Mutating a nanobody against a copper-binding protein

The starting design is a nanobody that rests its framework and binding loops against a copper-binding protein from Alcaligenaceae. Every structure and binding outcome here is predicted by computer, not measured.

Target: MKHSGVKKWAARGAALILATAAAVAAAAPSKPVEGEVRRIDVAAGTITLKHGPIPELELPAITLVYQVRDAGLVADVKPGDKVRFSADRIDGQYTLISITR

Starting nanobody: EVQLQASGGGLVQPGGSLRLSCAASGIILSRYYMSWYRQAPGKQREVVATIGTSGTTYYQDSVEGRFTISRDMAKNTVYLQMNSLKPEDTAVYFCNAFDALNLDEQYWGQGTQVTVSS

Co-folded model of the target and the binder:
């Protein structure tokens, strides 16, 4: 006898509750970190940022090239600017998510 | 094929010293940011020291003054000299190579265990 009525009962009740928690388990971008803009390459869609370690991304203190998927993010920044930014690793690429002066 | 072979871990008493080695093949060290990371049980892996392409070094605050990262271009090897070791330095240590010009090129070595205990 392999039919557990109690498990079916509990699973039905739990499923209803869990269905309302449509939480997206997407990876969140890093917390904002301080950095300095070293270069912006509009043709390549990249920004080069010098920054300290970013533990959430396992990044060391480094000057690193980030992909810019929304050119509007960097419209008002230029080399030499001190910024706060967040990043994520998307499709294997370090990607700028937000940036403010 | 890129390989990073970390070695030099072991058991040492508090106040002791160890030198870790990371022998690299398939890369030229001066092109990469070379780092040592460590991971203690139940903790997130964290960067300990980095030597950049120009030779500039960076250290985590808790190890600065005690640890020294260096490289030998002739041997294609990166070192971590660890002095004044403390129990909180106990971890698996990993070597990492990060291409500053190519976002997809990062390499990890196998870890070497460092244990600081009486």
């Amino acid at each position: 006898m392999k039919h557990s009525g109690v498990k079916k009962w509990a699973a039905r009740g739990a499923a209803l509750i869990l269905a309302t928690a449509a939480a997206v388990a997407a990876a969140a971008p890093s917390k904002p970190v301080e950095g300095e803009v070293r270069r912006i390459d509009v043709a390549a869609g990249t920004i080069t940022l010098k920054h300290g370690p970013i533990p959430e991304l396992e990044l060391p203190a480094i000057t690193l090239v980030y992909q810019v998927r929304d050119a509007g993010l960097v419209a008002d920044v230029k080399p030499g600017d001190k910024v706060r930014f967040s990043a994520d690793r998307i499709d294997g690429q370090y990607t700028l998510i937000s940036i403010t002066r | 094929e890129v390989q990073l072979q970390a070695s030099g871990g072991g058991l040492v008493q508090p106040g002791g010293s160890l030198r870790l080695s990371c022998a690299a093949s398939g890369i030229i060290l001066s092109r990469y940011y070379m780092s040592w990371y460590r991971q203690a049980p139940g903790k997130q892996r964290e960067v300990v020291a980095t030597i950049g392409t120009s030779g500039t070094t960076y250290y985590q605050d808790s190890v600065e003054g005690r640890f020294t990262i260096s490289r030998d271009m002739a041997k294609n090897t990166v070192y971590l000299q660890m002095n004044s070791l403390k129990p909180e330095d106990t971890a698996v240590y990993f070597c990492n190579a990060f291409d500053a010009l190519n976002l997809d090129e990062q390499y990890w070595g196998q870890g070497t265990q460092v244990t600081v205990s009486s």

Numbering is sequential along each chain, with no antibody scheme. In the nanobody's framework, Tyr37 and Gln44 hydrogen-bond to the target backbone at Glu58 and Pro55 respectively, Arg45 forms a salt bridge with target Glu58, and Val47 lies against target Pro53 and Pro60. The binding loops, or CDRs, cover target Leu59 through Val65, plus Tyr94. Each design mutates the incumbent, the best nanobody so far, and is compared with it.

Phe98 in CDR3 nestles among target Leu59, Ile62, Leu64 and Tyr94. Is Phe98Trp predicted to be a better binder, a worse one, or equivalent?

Result: A worse binder. The model finds no reliable placement for it, perhaps because the larger ring crowds this hydrophobic patch.

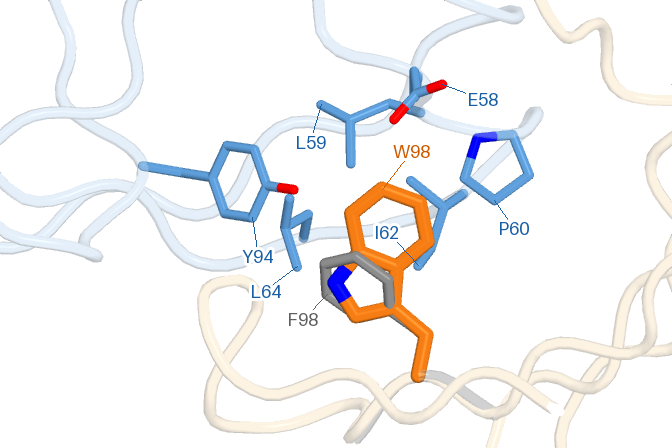
Phe98Trp overlaid on the incumbent's pose, with the old side chain gray, the new one orange, and target residues including Ile62 and Tyr94 blue. In every panel, a dashed line is a polar contact in that particular model; the description keeps to bonds found in a majority of the models.

Thr50 in CDR2 rests on target Pro60. Does the Thr50Ile variant outperform the incumbent in predicted binding?

Result: No, it underperforms. Its binding position is uncertain. Isoleucine adds bulk and removes a hydroxyl, and either could upset the fit against proline.

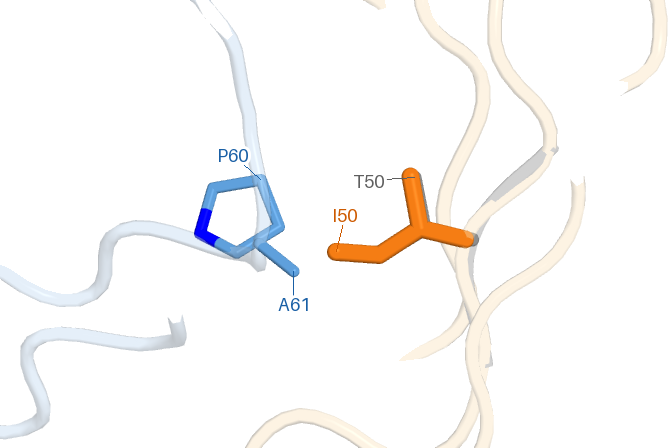
Thr50Ile overlaid on the incumbent's pose, beside target Pro60 and Ala61.

Leu29 in CDR1 makes no consistent target contact. Would you expect Leu29Ile to loosen the nanobody's hold?

Result: No, the predicted hold tightens, and this becomes the incumbent. Ile29 also stays off the target, but binder Ala100 now meets target Ile62, suggesting an indirect effect on how the loops sit.

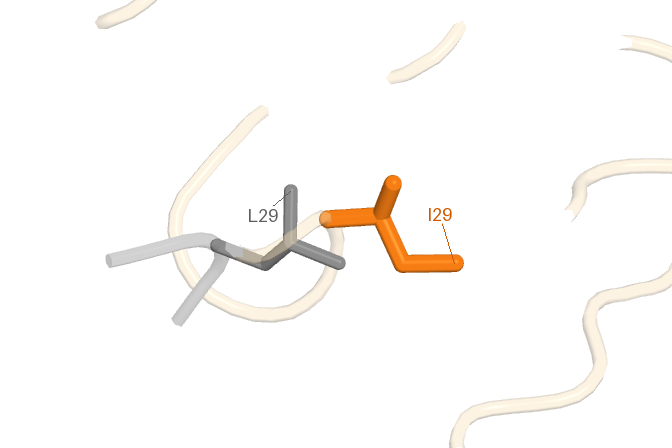
Leu29Ile, with no target residue near enough to draw.

Phe98 still sits among target Leu59, Ile62, Leu64 and Tyr94. How is predicted binding affected by Phe98His?

Result: Negatively, by a wide margin. No convincing complex emerges. Histidine's smaller, polar ring is probably costly to bury among greasy side chains.

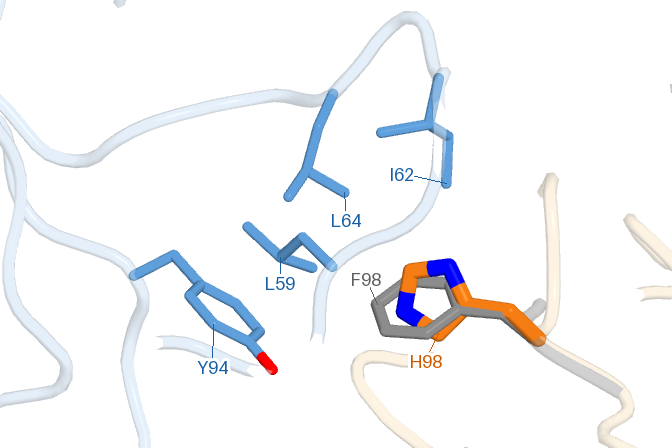
Phe98His overlaid on the incumbent's pose, among target Leu59, Ile62, Leu64 and Tyr94.

Ser35 in CDR1 grazes target Pro60, while Asp104 in CDR3 forms a salt bridge with target Arg89 and leans on Tyr94. If the incumbent acquires Ser35Gly and Asp104Gly, which way would predicted binding move?

Result: Probably nowhere, so the incumbent stays. Gly35 has no consistent contact, and Gly104 only brushes target Leu64, Arg89 and Tyr94. Binder Val47 loses target Pro53, but binder Arg45 and Tyr58 gain packing against target Glu58 and Pro60 respectively, and binder Ala100 gains a backbone hydrogen bond to target Val65. These gains may offset the lost salt bridge.

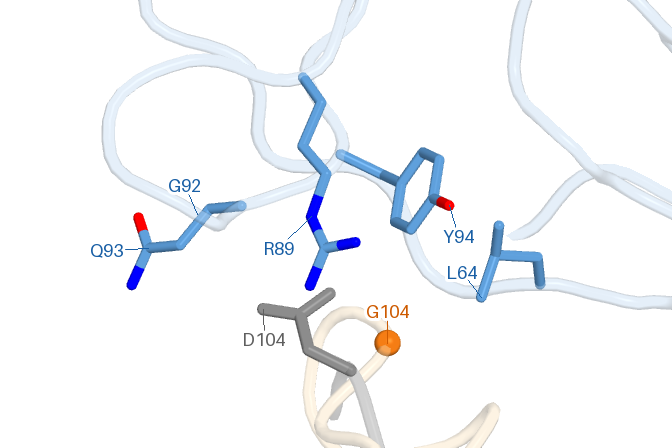
Asp104Gly near target Leu64, Arg89 and Tyr94.

Phe98Val and Asp104Ser change both the ring on the target's hydrophobic patch and the partner of target Arg89. Is the predicted binder better, worse, or equivalent?

Result: Much worse. It cannot be placed with confidence. Valine may be too short to cover the patch, though this design does not separate the two mutations.

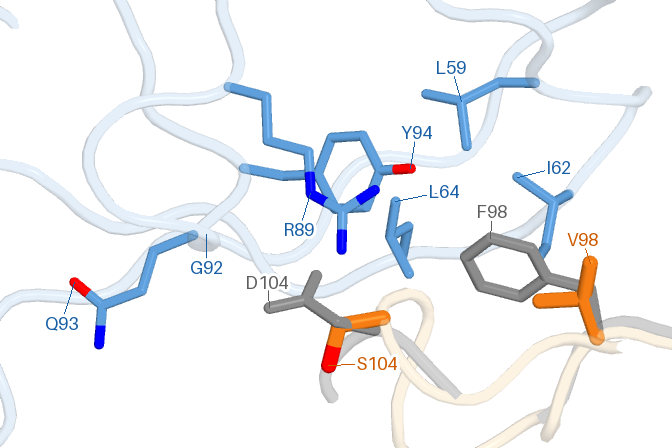
Phe98Val and Asp104Ser overlaid on the incumbent's pose, near target Ile62, Arg89 and Tyr94.

Leu101 in CDR3 has no regular partner on the target. Is the Leu101Thr variant predicted to outperform the incumbent at binding?

Result: Yes, it outperforms and takes over as incumbent. Thr101 has no regular partner either, so its contacts do not explain the gain. A smaller, polar residue may simply suit this part of the loop.

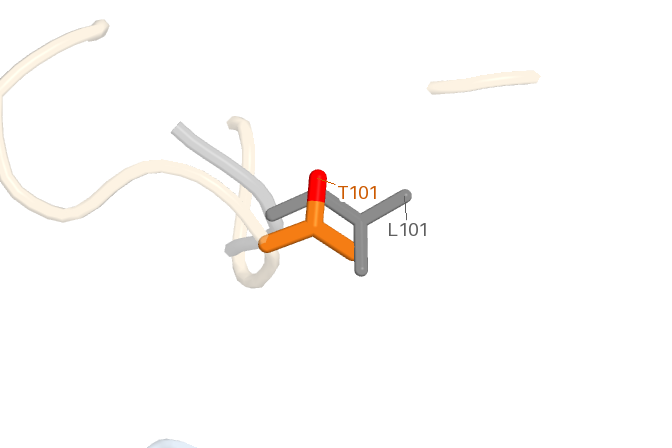
Leu101Thr, with no target residue within drawing range.

In CDR3, Ala100 sits against target Ile62, and Gln106 skims target Arg89 and Tyr94. Would you expect Ala100Ser with Gln106Asn to loosen the hold?

Result: Yes, the modelled hold loosens sharply. Adding a hydroxyl and shortening an amide side chain are modest changes, and without a trustworthy complex the cause is unclear.

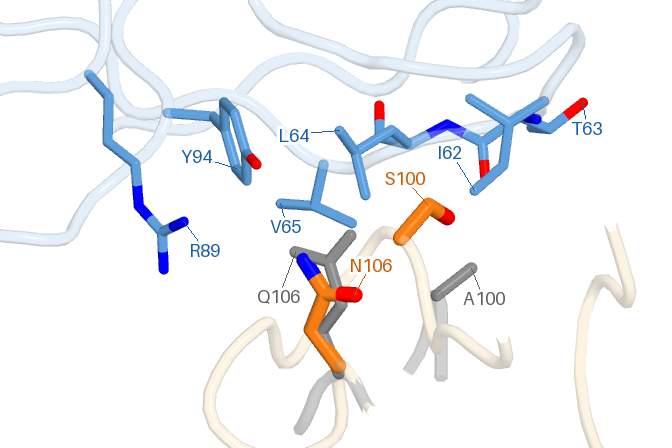
Ala100Ser and Gln106Asn overlaid on the incumbent's pose, near target Ile62, Arg89 and Tyr94.

Leu103 in CDR3 now lightly touches target Leu64, Val65 and Tyr94. How is computed binding affected by Leu103Pro?

Result: Negatively. Pro103 settles against target Leu64 and Tyr94, so the contacts offer no obvious explanation. Proline restricts the backbone, possibly in a way this version of the loop accommodates poorly.

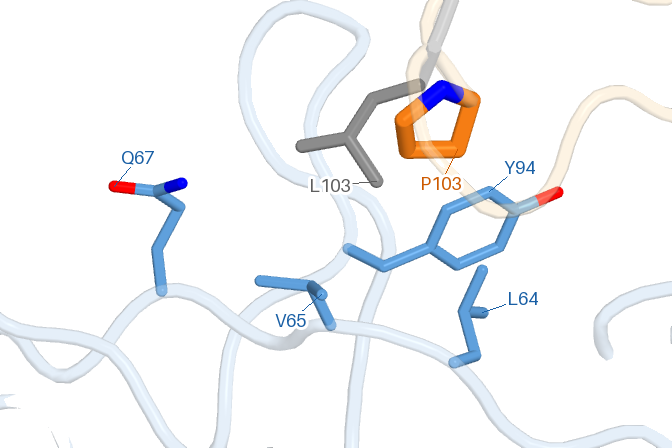
Leu103Pro beside target Leu64, Val65 and Tyr94.

Tyr33 in CDR1 contacts target Ile62, Tyr58 in CDR2 contacts target Ala61, and Phe98 covers the hydrophobic patch. Binder Asp104 by now only grazes target Gly92. If the incumbent acquires Tyr33Ala, Tyr58Trp, Phe98Trp and Asp104Tyr, where would predicted binding move?

Result: Steeply downward, most likely. The placement is unreliable. Phe98Trp is unfavorable alone in the starting design, but losing one ring and adding bulk elsewhere could also contribute.

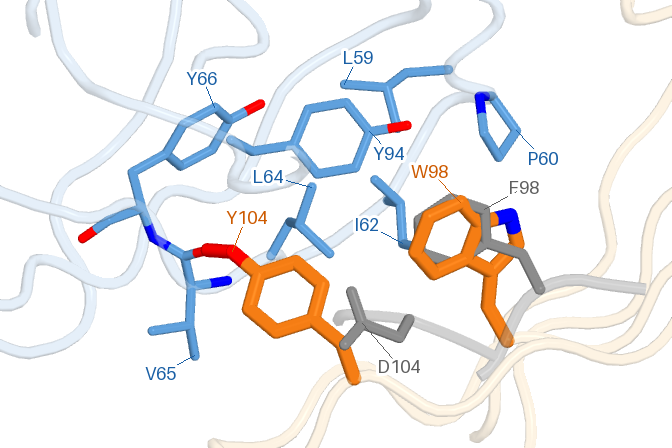
Phe98Trp and Asp104Tyr near target Ile62, Leu64 and Tyr94.

Phe98Leu swaps the ring touching target Leu59, Ile62, Leu64 and Tyr94 for a branched hydrocarbon. Does the model make it a better binder, a worse one, or equivalent?

Result: A far worse binder, with no dependable position on the target. In this loop, hydrophobicity alone apparently cannot replace phenylalanine's size and shape.

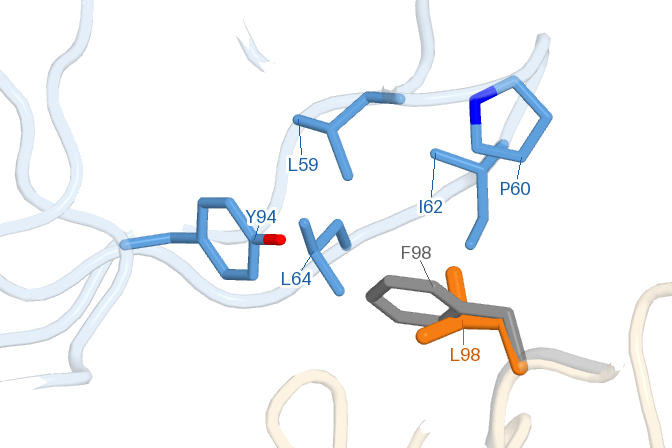
Phe98Leu overlaid on the incumbent's pose, among target Leu59, Ile62, Leu64 and Tyr94.

Binder Gln106 makes glancing contact with target Arg89 and Tyr94. Does Gln106Asn alone outperform the incumbent in predicted binding?

Result: No, it underperforms. Asn106 keeps no consistent contact, and target Tyr94 trades binder Phe98 for Leu103, suggesting that the loop shifts. The loss is milder than with Ala100Ser included, so serine probably adds to the penalty in that pair.

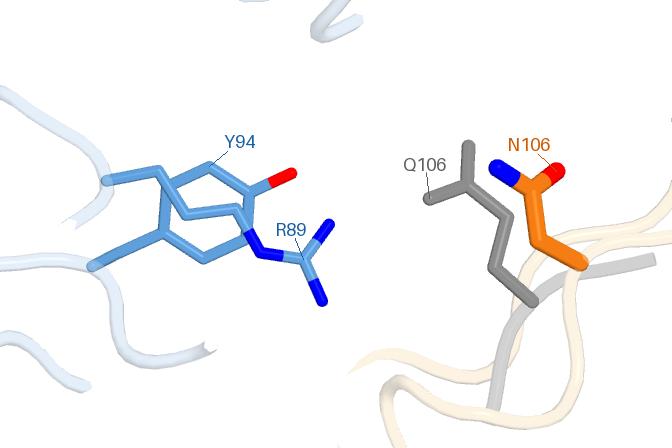
Gln106Asn near target Arg89 and Tyr94.

Binder Phe98 covers the hydrophobic patch, Ala100 meets target Ile62, and binder Leu103 and Gln106 skim the area around target Tyr94. Would you expect Phe98Leu, Ala100Ser, Leu103Pro and Gln106Asn together to loosen the hold?

Result: No, the predicted hold tightens greatly, and this is the new incumbent. Leu98 lies against target Pro60 and Ile62. Ser100 contacts target Ile62 and Leu64, and its backbone hydrogen-bonds to that of target Val65. Pro103 rests on target Leu64 and Tyr94, while Asn106 brushes the same tyrosine.

Each of these mutations loses alone or in a pair, so their effects depend on one another. Plausibly the loop reseats as a unit, with Ser100 and Pro103 covering surface that the smaller residue at 98 gives up. No single mutation can take the credit.

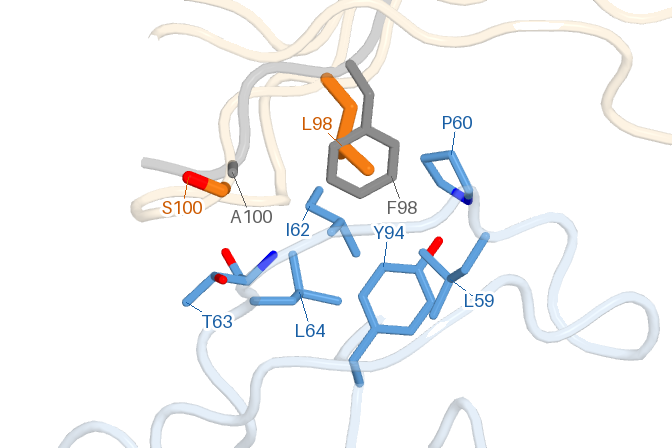
Phe98Leu and Ala100Ser beside target Pro60, Ile62 and Leu64.

Binder Pro103 lies on target Leu64 and Tyr94. How is predicted binding affected by Pro103Phe?

Result: Very negatively. The model settles on no clear complex. The remodelled loop may need proline's rigidity, or may lack room for a phenyl ring.

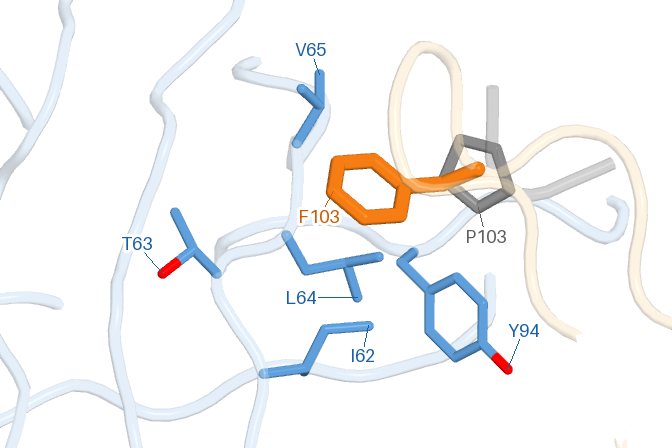
Pro103Phe overlaid on the incumbent's pose, near target Leu64, Val65 and Tyr94.

Binder Tyr33 touches target Ile62, and binder Tyr58 touches target Pro53 and Ala61. If the incumbent acquires Tyr33Phe and Tyr58Asp, which way would computed binding move?

Result: Downward, most likely. Phe33 keeps target Ile62, but Asp58 retains only target Ala61, and binder Leu98 loses target Pro60. A short, charged side chain may suit this nonpolar surface poorly, although the missing hydroxyl at 33 could also matter.

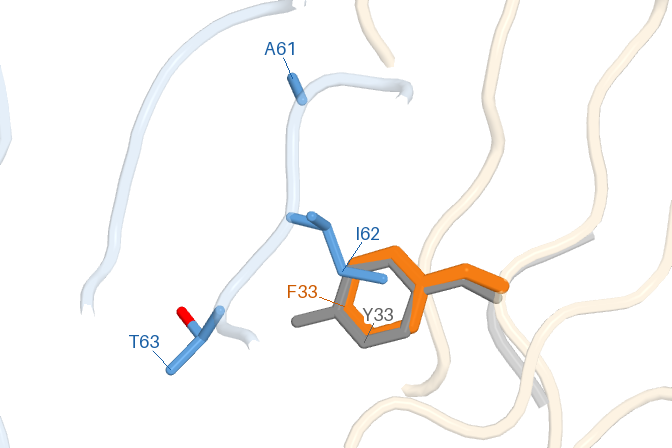
Tyr33Phe beside target Ala61, Ile62 and Thr63.

Binder Ser35 grazes target Pro60, and Thr50 rests on it. Leu98 spans target Pro60 and Ile62, and Pro103 spans target Leu64 and Tyr94. With Ser35His, Thr50Phe, Leu98Ile and Pro103Leu, is the predicted binder better, worse, or equivalent?

Result: Much worse, with no credible binding arrangement. Larger residues may crowd target Pro60 while CDR3 loses its shape, but these effects cannot be separated.

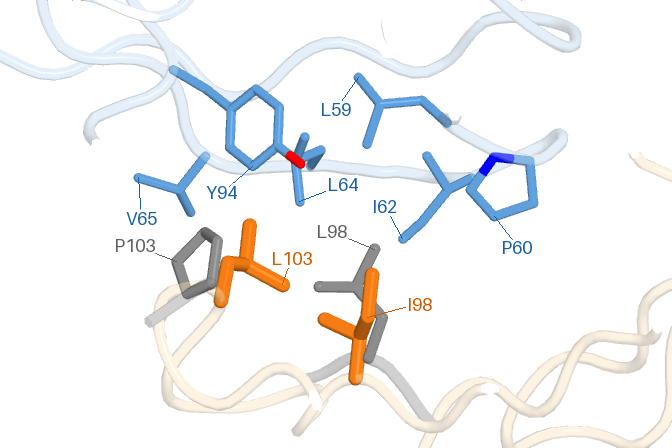
Pro103Leu and Leu98Ile overlaid on the incumbent's pose, near target Ile62, Leu64 and Tyr94.

Gly52 in CDR2 has no consistent target contact, and Asp104 just reaches target Gly92. Is a design with Gly52Ser and Asp104Ser predicted to outperform the incumbent at binding?

Result: Yes, it outperforms, and both mutations are kept. Neither serine engages the target consistently, binder Tyr58 loses target Pro53, and binder Leu98 loses target Pro60. The contacts leave this gain unexplained.

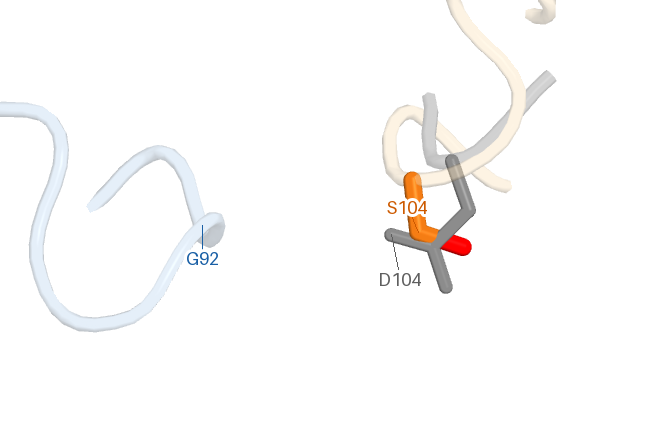
Asp104Ser near target Gly92.

This last design is the best overall, with a confidently modelled interface and far better predicted binding than the start. It carries Leu29Ile, Gly52Ser, Phe98Leu, Ala100Ser, Leu101Thr, Leu103Pro, Asp104Ser and Gln106Asn.

Final nanobody: EVQLQASGGGLVQPGGSLRLSCAASGIIISRYYMSWYRQAPGKQREVVATISTSGTTYYQDSVEGRFTISRDMAKNTVYLQMNSLKPEDTAVYFCNALDSTNPSENYWGQGTQVTVSS

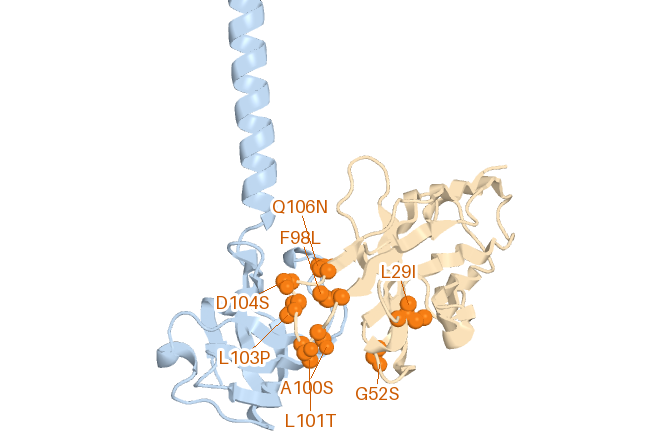
The final complex, with the target pale blue, the binder pale orange, and side chains that differ from the start as orange spheres.

The predictions favor a binder that covers target Ile62, Leu64 and Tyr94 with compact CDR3 residues chosen as a set. Hydrophobic Leu98 meets target Ile62, small Ser100 pairs its backbone with target Val65, rigid Pro103 covers target Leu64 and Tyr94, and polar Asn106 now hydrogen-bonds to that tyrosine. Without those companions, position 98 prefers phenylalanine to every replacement tried.

Around this core, the favored designs keep aromatic Tyr33 and Tyr58 on target Ile62 and Ala61, and modestly sized Val47 and Thr50 on target Pro60. Binder Tyr37, Gln44 and Arg45 supply polar links to target Glu58 and Pro55, though no mutation tests them. Away from direct contact, the predictions favor Ile29, Thr101 and the Ser52 and Ser104 pair, and a salt bridge to target Arg89 appears dispensable. They argue against larger hydrophobic residues at binder position 50, phenylalanine at 103, and combining Tyr33Phe with Tyr58Asp.